# Fitting a two-helix minibinder to a Leucobacter transcriptional regulator

The starting design is a 75-residue minibinder made of two helices joined by a short loop. Its helices lie along the C-terminal stretch of the target, a Leucobacter transcriptional regulator with an XRE-family helix-turn-helix domain, and its loop end rests against the target's helices.

Target sequence: MVLMRQEIGDVLRDFRLQKGRTLRQVAGEASVALGYLSEVERGQKEASSEILAAVAEALQTPLSVIMGEVSERLAVIEGLSLPISSGVPDTVPAEFVSGYAPALVS

Starting binder: SKLRKKFIKLYKKINKYIKKLEKEQRKLIRILTEPKYRGDKRARKLAKEKKKILDKRLKAYYEARDKIKKQILLN

A model of the two together, with the target as the first chain:
Amino acid sequence: MVLMRQEIGDVLRDFRLQKGRTLRQVAGEASVALGYLSEVERGQKEASSEILAAVAEALQTPLSVIMGEVSERLAVIEGLSLPISSGVPDTVPAEFVSGYAPALVS
Amino acid sequence: SKLRKKFIKLYKKINKYIKKLEKEQRKLIRILTEPKYRGDKRARKLAKEKKKILDKRLKAYYEARDKIKKQILLN
């Protein structure tokens, strides 16, 4: 939810910067308010599907390419939320640290 | 000796755990260092936090492995 709009905003900003476009240029071409697009890029507003399509067109970039990049970024973040491998104990098992005797005793 | 064989078995077992943790560590390092992820501040922040936990865990496992290896060499 909040995570998704932040990734969408970041991706839109990255494509805009990659194309050498200003926020004003894209907003004008997409017929959206400059302040609104700014909030979308910062993840403060969730863009409607119509706004996403208009911005994608202004960036001369297929919406599917934009959403594909969003999907990849979400997958990375979701993978980071998984626990460290469940097959490895959080602490070193006792069998690896106990049972050692001093050389003179054992 | 029986004792040496026991430590060799433990050494192999702990290395399997270390290998799994090192694989996770490499994934985190890739996120933190590769240009592809430079603009993804949230992923990098999460990777840094997870790496702190993982590095601490790996340190404990490495220390245990070193002790096992010393026992193998002594017996």

On the binder's first helix, Leu10, Ile14 and Tyr17 gather around target Phe96. On the second, Tyr61 lies against the target loop from Val88 to Pro93, while Leu46 and Leu54 meet target Leu80 and Ile84. All structures and binding outcomes here come from computed models of the complex, and none has been measured.

Each step makes one or more mutations in the baseline, the best binder so far, and is compared with it.

## Along the two helices

What does R42V + R57Y + Q71L do? Binder Arg42 forms salt bridges with target Glu7 and Asp10, binder Arg57 pairs with target Asp90, and binder Gln71 rests on target Tyr100.

The variant is predicted to bind far more weakly and is dropped. It cannot be placed reliably on the target, so its contacts are unknown. Losing the charge pairs is a plausible cause, but no single mutation can be blamed.

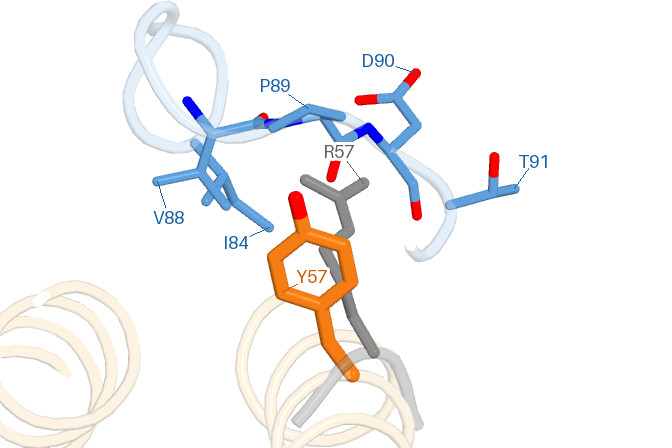
R57Y is overlaid on the earlier pose, with the old side chain gray, the new one orange and target residues, including Ile84 and Asp90, blue. Throughout, dashed lines are the polar contacts of just the one model drawn; the text follows the consensus of the predictions, so the two can differ.

How about E24T, where binder Glu24 only grazes target Ile84 and Ser85?

Predicted affinity is about the same, and Glu24 stays. The threonine leans on target Ile84 and hydrogen-bonds to its backbone, so an added contact need not bring a gain.

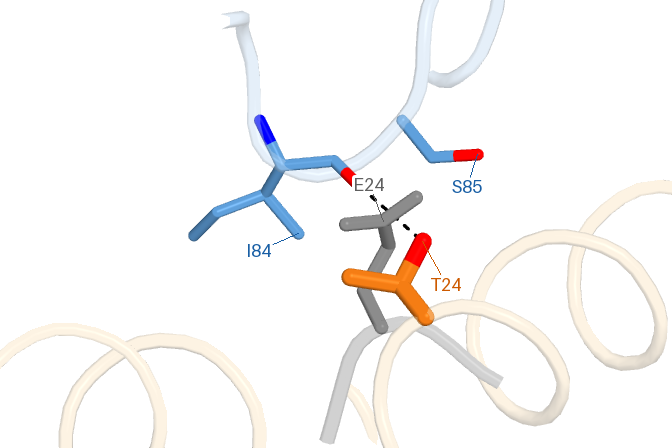
E24T is shown beside target Ile84 and Ser85.

Binder Ala64 sits just within reach of target Val92, Phe96, Val97 and Tyr100. What follows from A64Y?

Predicted affinity is far lower, and the alanine is retained. The model offers no trustworthy arrangement of the complex. Probably the space among these target side chains is too small for an aromatic ring.

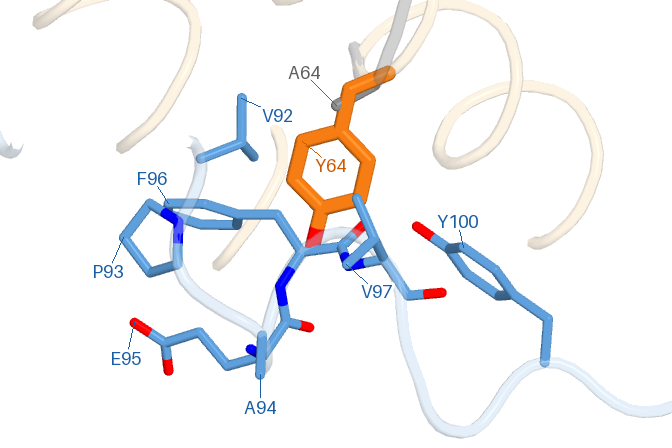
A64Y is laid onto the earlier pose near target Val92, Phe96, Val97 and Tyr100.

What happens with G39M + R42Y + A64M? Binder Gly39 brushes target Arg73, while binder Arg42 and Ala64 sit as before.

This variant is predicted to bind much more weakly and is set aside, its position on the target unresolved. It removes a flexible loop glycine, takes away the arginine's charge and adds bulk at position 64, any of which could matter.

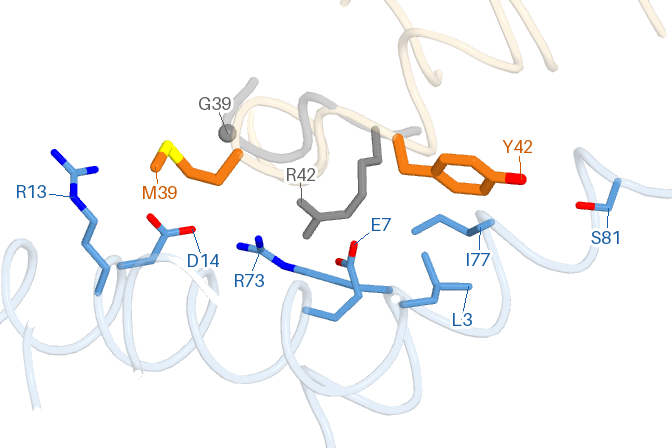
R42Y and G39M are overlaid on the earlier pose near target Glu7, Arg13, Arg73 and Ile77.

How does L21H + D40K + A47W fare? Binder Leu21 touches target Val88, binder Asp40 lies near the like charge of target Glu7, and binder Ala47 sits against target Leu80.

Predicted affinity falls steeply, so the baseline stands. There is no dependable structure to inspect. A lysine should ease the charge repulsion, but tryptophan may crowd target Leu80, and histidine may suit the site poorly.

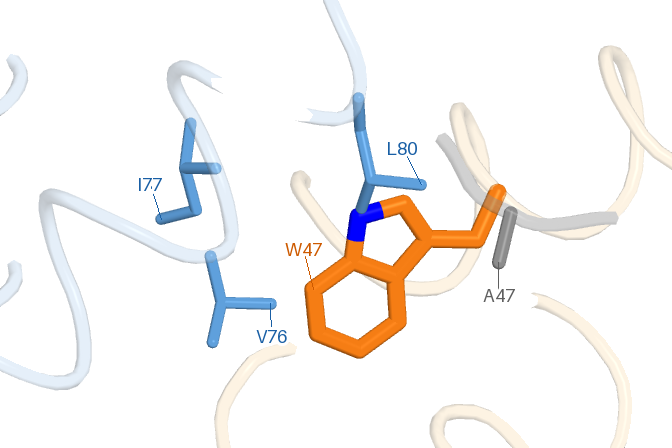
A47W is placed on the earlier pose beside target Val76, Ile77 and Leu80.

Binder Tyr17 spans target Val88, Pro89 and Phe96. What is the effect of Y17V?

The binder is predicted to bind far more weakly, and the tyrosine stays. Although the new contacts are uncertain, this mutation stands alone, so the loss belongs to it. Valine is probably too short to bridge those target residues, and it is also less suited to a helix.

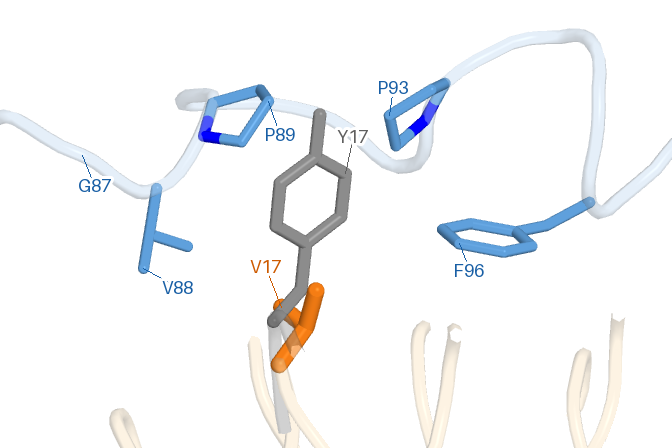
Y17V appears with target Val88, Pro89, Pro93 and Phe96.

And L10Y, at the binder leucine that lies against target Glu95 and Phe96?

Predicted affinity hardly moves, and the mutation is not kept. The tyrosine has the same partners. Elsewhere, small changes may cancel: binder Ala64 settles against target Val92, while binder Arg42 loses its hydrogen bond to the backbone of target Gln6.

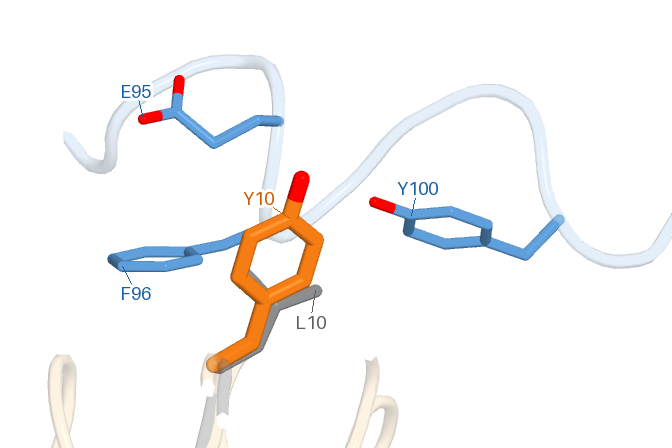
L10Y is shown with target Glu95, Phe96 and Tyr100.

## The connecting loop

In the binder's loop, Tyr37 rests on target Val76. What does Y37N change?

The variant is predicted to bind about as tightly, leaving the baseline as it is. The asparagine makes no lasting contact with the target, which suggests that the ring contributes little here.

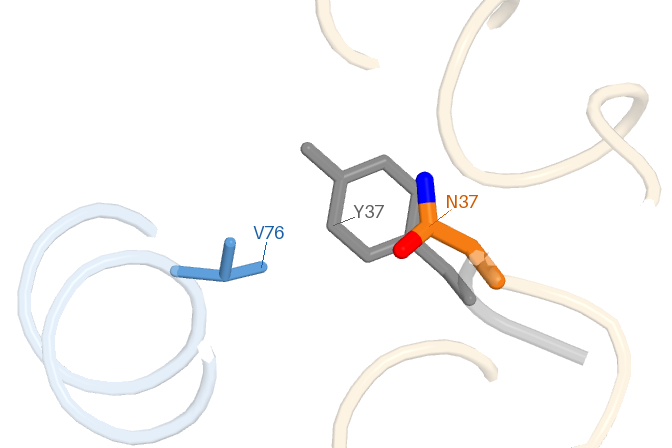
Y37N is shown next to target Val76.

What about D40Y, which replaces the binder aspartate near target Glu7?

This design is predicted to bind more tightly and becomes the baseline. Binder Tyr40 hydrogen-bonds to target Glu69 and lies against target Arg73 and Val76. Binder Ala43 and Glu24 also gain contact with target Val76 and Ile84, respectively. The likely benefit is that a repelling charge gives way to a side chain that covers part of the target helix.

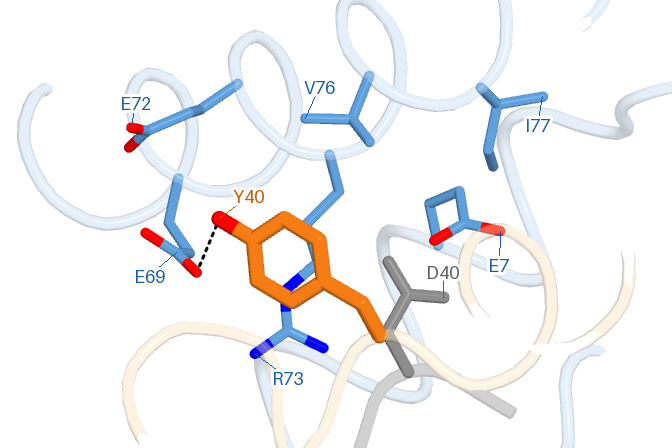
D40Y is shown among target Glu7, Glu69, Arg73 and Val76.

Where does L10Y + Y40H + R57L lead? It alters binder Leu10, beside target Phe96, along with the new Tyr40 and the arginine paired with target Asp90.

Predicted affinity is essentially unchanged, and none of the three is adopted. Binder Tyr10 keeps the leucine's partners, His40 meets target Glu72, Arg73 and Val76, and binder Leu57 touches target Asp90 and Thr91. The salt bridge from position 57 seems dispensable in this combination, though the other mutations could mask a cost.

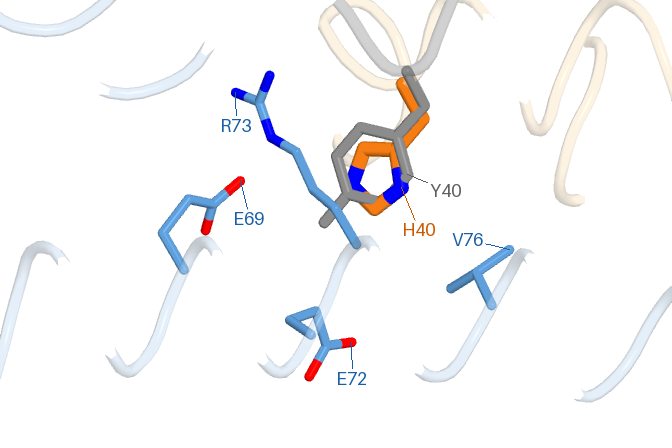
Y40H appears with target Glu69, Glu72, Arg73 and Val76.

What comes of Q25R + Y40F + K70E? Binder Gln25 and Lys70 have no consistent target partners, while Tyr40 bonds to target Glu69.

The prediction is for much the same affinity, so the baseline holds. Binder Arg25 and Glu70 likewise find no regular partner, and Phe40 lies across target Glu72, Arg73 and Val76. Covering this patch appears to matter more than the hydrogen bond.

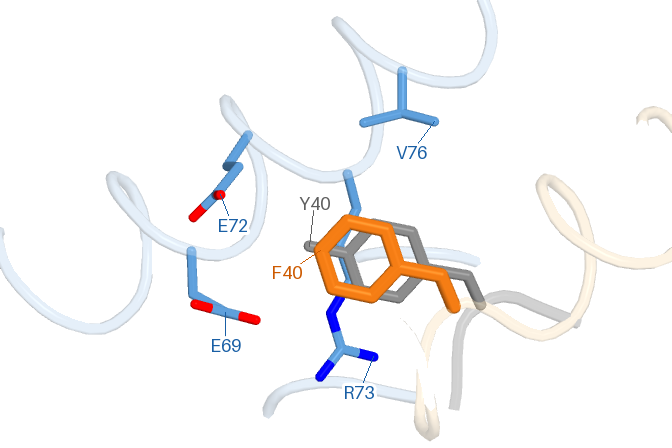
Y40F is shown against target Glu69, Glu72, Arg73 and Val76.

## Around the target's extended loop

How does the binder respond to L21D + K50N + A64T? Its Leu21 touches target Val88, its Lys50 bonds to the backbone of target Leu80 and Leu82, and its Ala64 skims target Val92, Phe96 and Val97.

Predicted affinity is higher, and all three mutations join D40Y in the baseline. Binder Asp21 hydrogen-bonds to target Ser85 while staying against Val88, and binder Lys20 gains a backbone hydrogen bond to the same serine. Binder Asn50 keeps the bond to target Leu80, and binder Thr64 nestles against target Val92 and Phe96.

Some contacts disappear, including that of binder Phe7 with target Tyr100. Polar anchoring of the target loop and a modest filling of the gap at position 64 may outweigh these losses, but the credit belongs to the set.

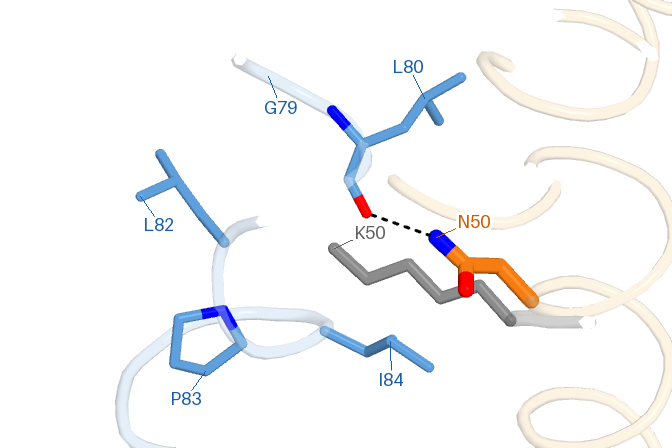
K50N is shown with target Leu80, Leu82 and Ile84.

What does K6L + K20I + L46E bring? Binder Lys6 has no regular target contact, Lys20 engages target Ser85 and Val88, and binder Leu46 rests on target Leu80.

The variant is predicted to bind far more weakly and is discarded. The binder shifts, bringing its Glu46 to target Ser81 and Leu82. Its Ile20 still touches target Val88, and its Leu6 has no partner. Binder Asp21, Ile31 and Lys36 lose their respective holds on target Ser85, Leu80 and Glu72. Placing a charge against the hydrophobic Leu80 may drive the shift, although this step does not isolate it.

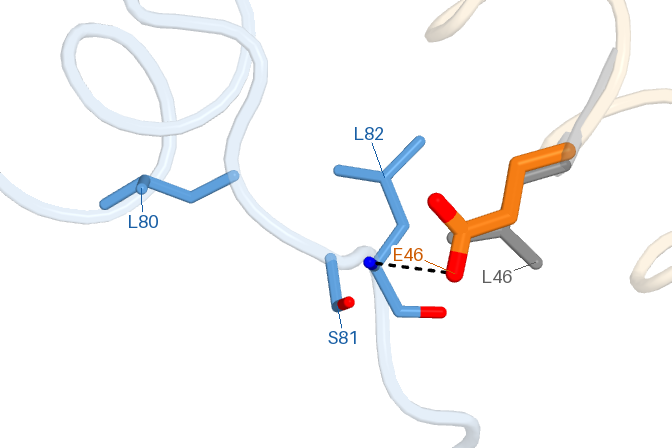
L46E is shown near target Leu80, Ser81 and Leu82, with the old binder laid onto the new pose.

How about E24T + Y40M + A60S? Binder Glu24 grazes target Ile84 and Ser85, binder Tyr40 covers target Arg73 and Val76, and binder Ala60 only just reaches target Val92.

Predicted affinity stays level, and the baseline is kept. Binder Thr24 hydrogen-bonds to target Ser85, while binder Ser60 remains marginal. The methionine still covers target Arg73 and Val76, suggesting that this patch does not require a ring.

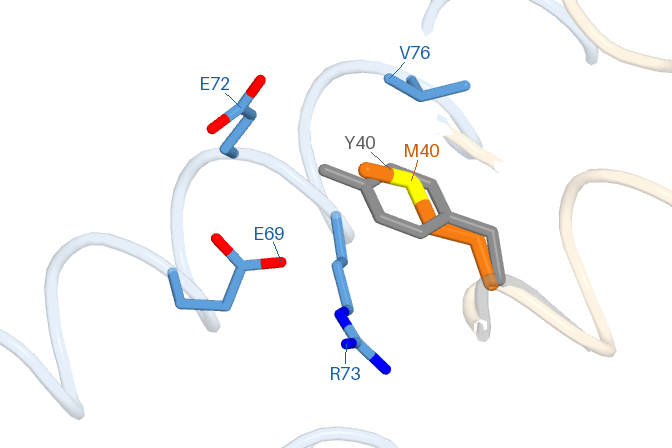
Y40M appears beside target Glu69, Glu72, Arg73 and Val76.

What happens with L10K + D21L + N50K? This replaces the binder leucine beside target Glu95 and Phe96, and restores the starting residues where binder Asp21 and Asn50 bond to target Ser85 and Leu80.

It is predicted to bind more weakly and is not carried forward. Binder Lys10 still touches target Phe96 and bonds to the backbone of target Glu95 and Ser98. Binder Leu21 and Lys50 resume their old contacts, but the hydrogen bonds to target Ser85 vanish, which may explain the decline.

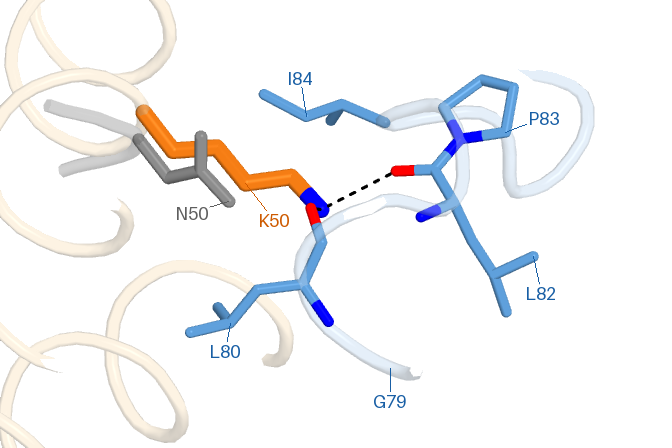
N50K is shown with target Leu80, Leu82 and Ile84.

And D21L + Y40M + N50K, which combines those reversions with a change to the binder tyrosine bonded to target Glu69?

Predicted affinity is again lower, so the baseline remains. The methionine lies on target Arg73 and Val76, and the links to target Ser85 are lost once more. Since Y40M is tolerated in another combination, the shared reversions are the likely cause, though positions 21 and 50 cannot be separated.

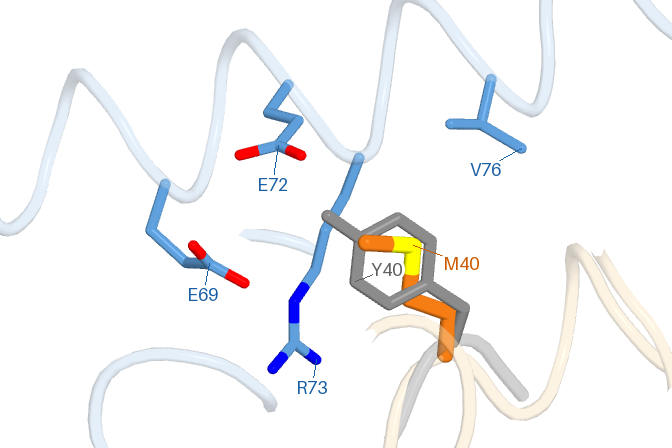
Y40M is drawn with target Glu69, Glu72, Arg73 and Val76.

## The target helix around Glu72

Binder Lys36 forms a salt bridge with target Glu72. What does K36A do?

Predicted affinity is far lower, and the lysine stays. The alanine has no lasting target contact, and binder Lys20 also loses its backbone bond to target Ser85, although binder Phe7 regains target Tyr100. The salt bridge probably helps hold the binder in register.

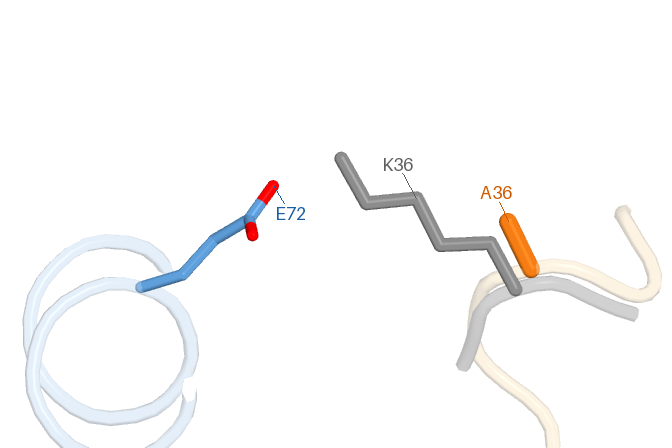
K36A is shown opposite target Glu72.

What about Y40F alone, which removes the hydroxyl that binder Tyr40 offers to target Glu69?

The variant is predicted to bind about equally well, and the tyrosine is retained. Phenylalanine lies against target Glu72, Arg73 and Val76, supporting the inference that the hydrogen bond adds little.

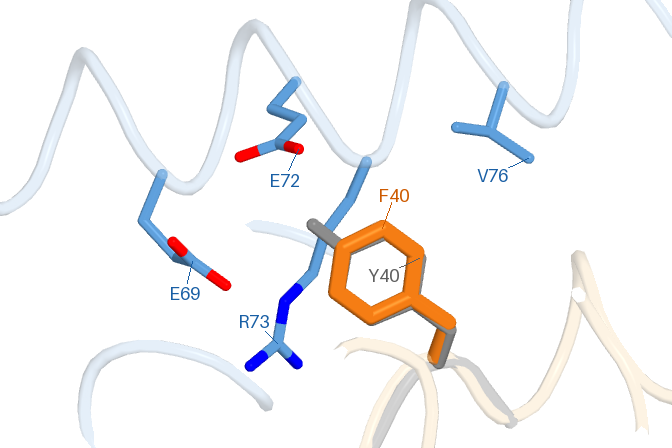
Y40F appears with target Glu69, Glu72, Arg73 and Val76.

## The whole interface

The best design carries L21D + D40Y + K50N + A64T. It is predicted to bind far more tightly than the starting design, and its interface is modelled with confidence.

Final binder: SKLRKKFIKLYKKINKYIKKDEKEQRKLIRILTEPKYRGYKRARKLAKENKKILDKRLKAYYETRDKIKKQILLN

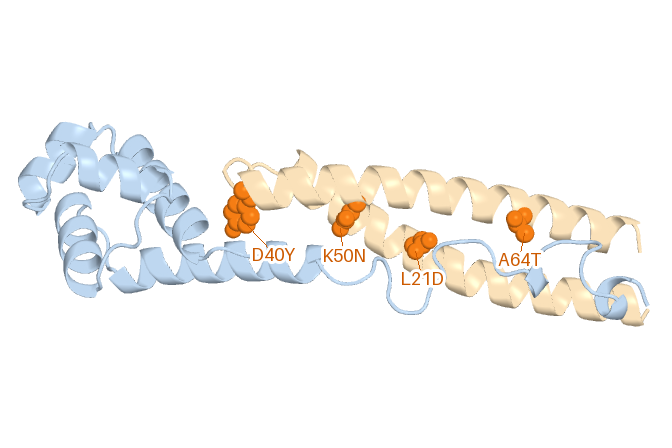
The final complex is shown with the target pale blue, the binder pale orange and the side chains that differ from the start as orange spheres.

At the binder's loop, the predictions favor a positive charge at position 36, facing target Glu72, and a sizeable uncharged side chain at 40, over target Arg73 and Val76. Tyrosine and phenylalanine serve alike there, and histidine and methionine are tolerated in combinations.

Along the helices, they favor a large aromatic residue at 17, bridging target Val88, Pro89 and Phe96. They also favor, as a set, aspartate at 21 beside target Ser85, asparagine at 50 on the backbone of target Leu80, and a small residue such as threonine at 64. Binder Tyr61 lies broadly against the target loop, but no step tests it.

The predictions argue against an acid at binder position 40, a short side chain at 17 or 36, and a bulky ring at 64. Less certainly, because these mutations come only in groups, they favor keeping binder Arg42 by target Glu7 and Asp10, and avoiding charge at 46 or bulk at 47, next to target Leu80.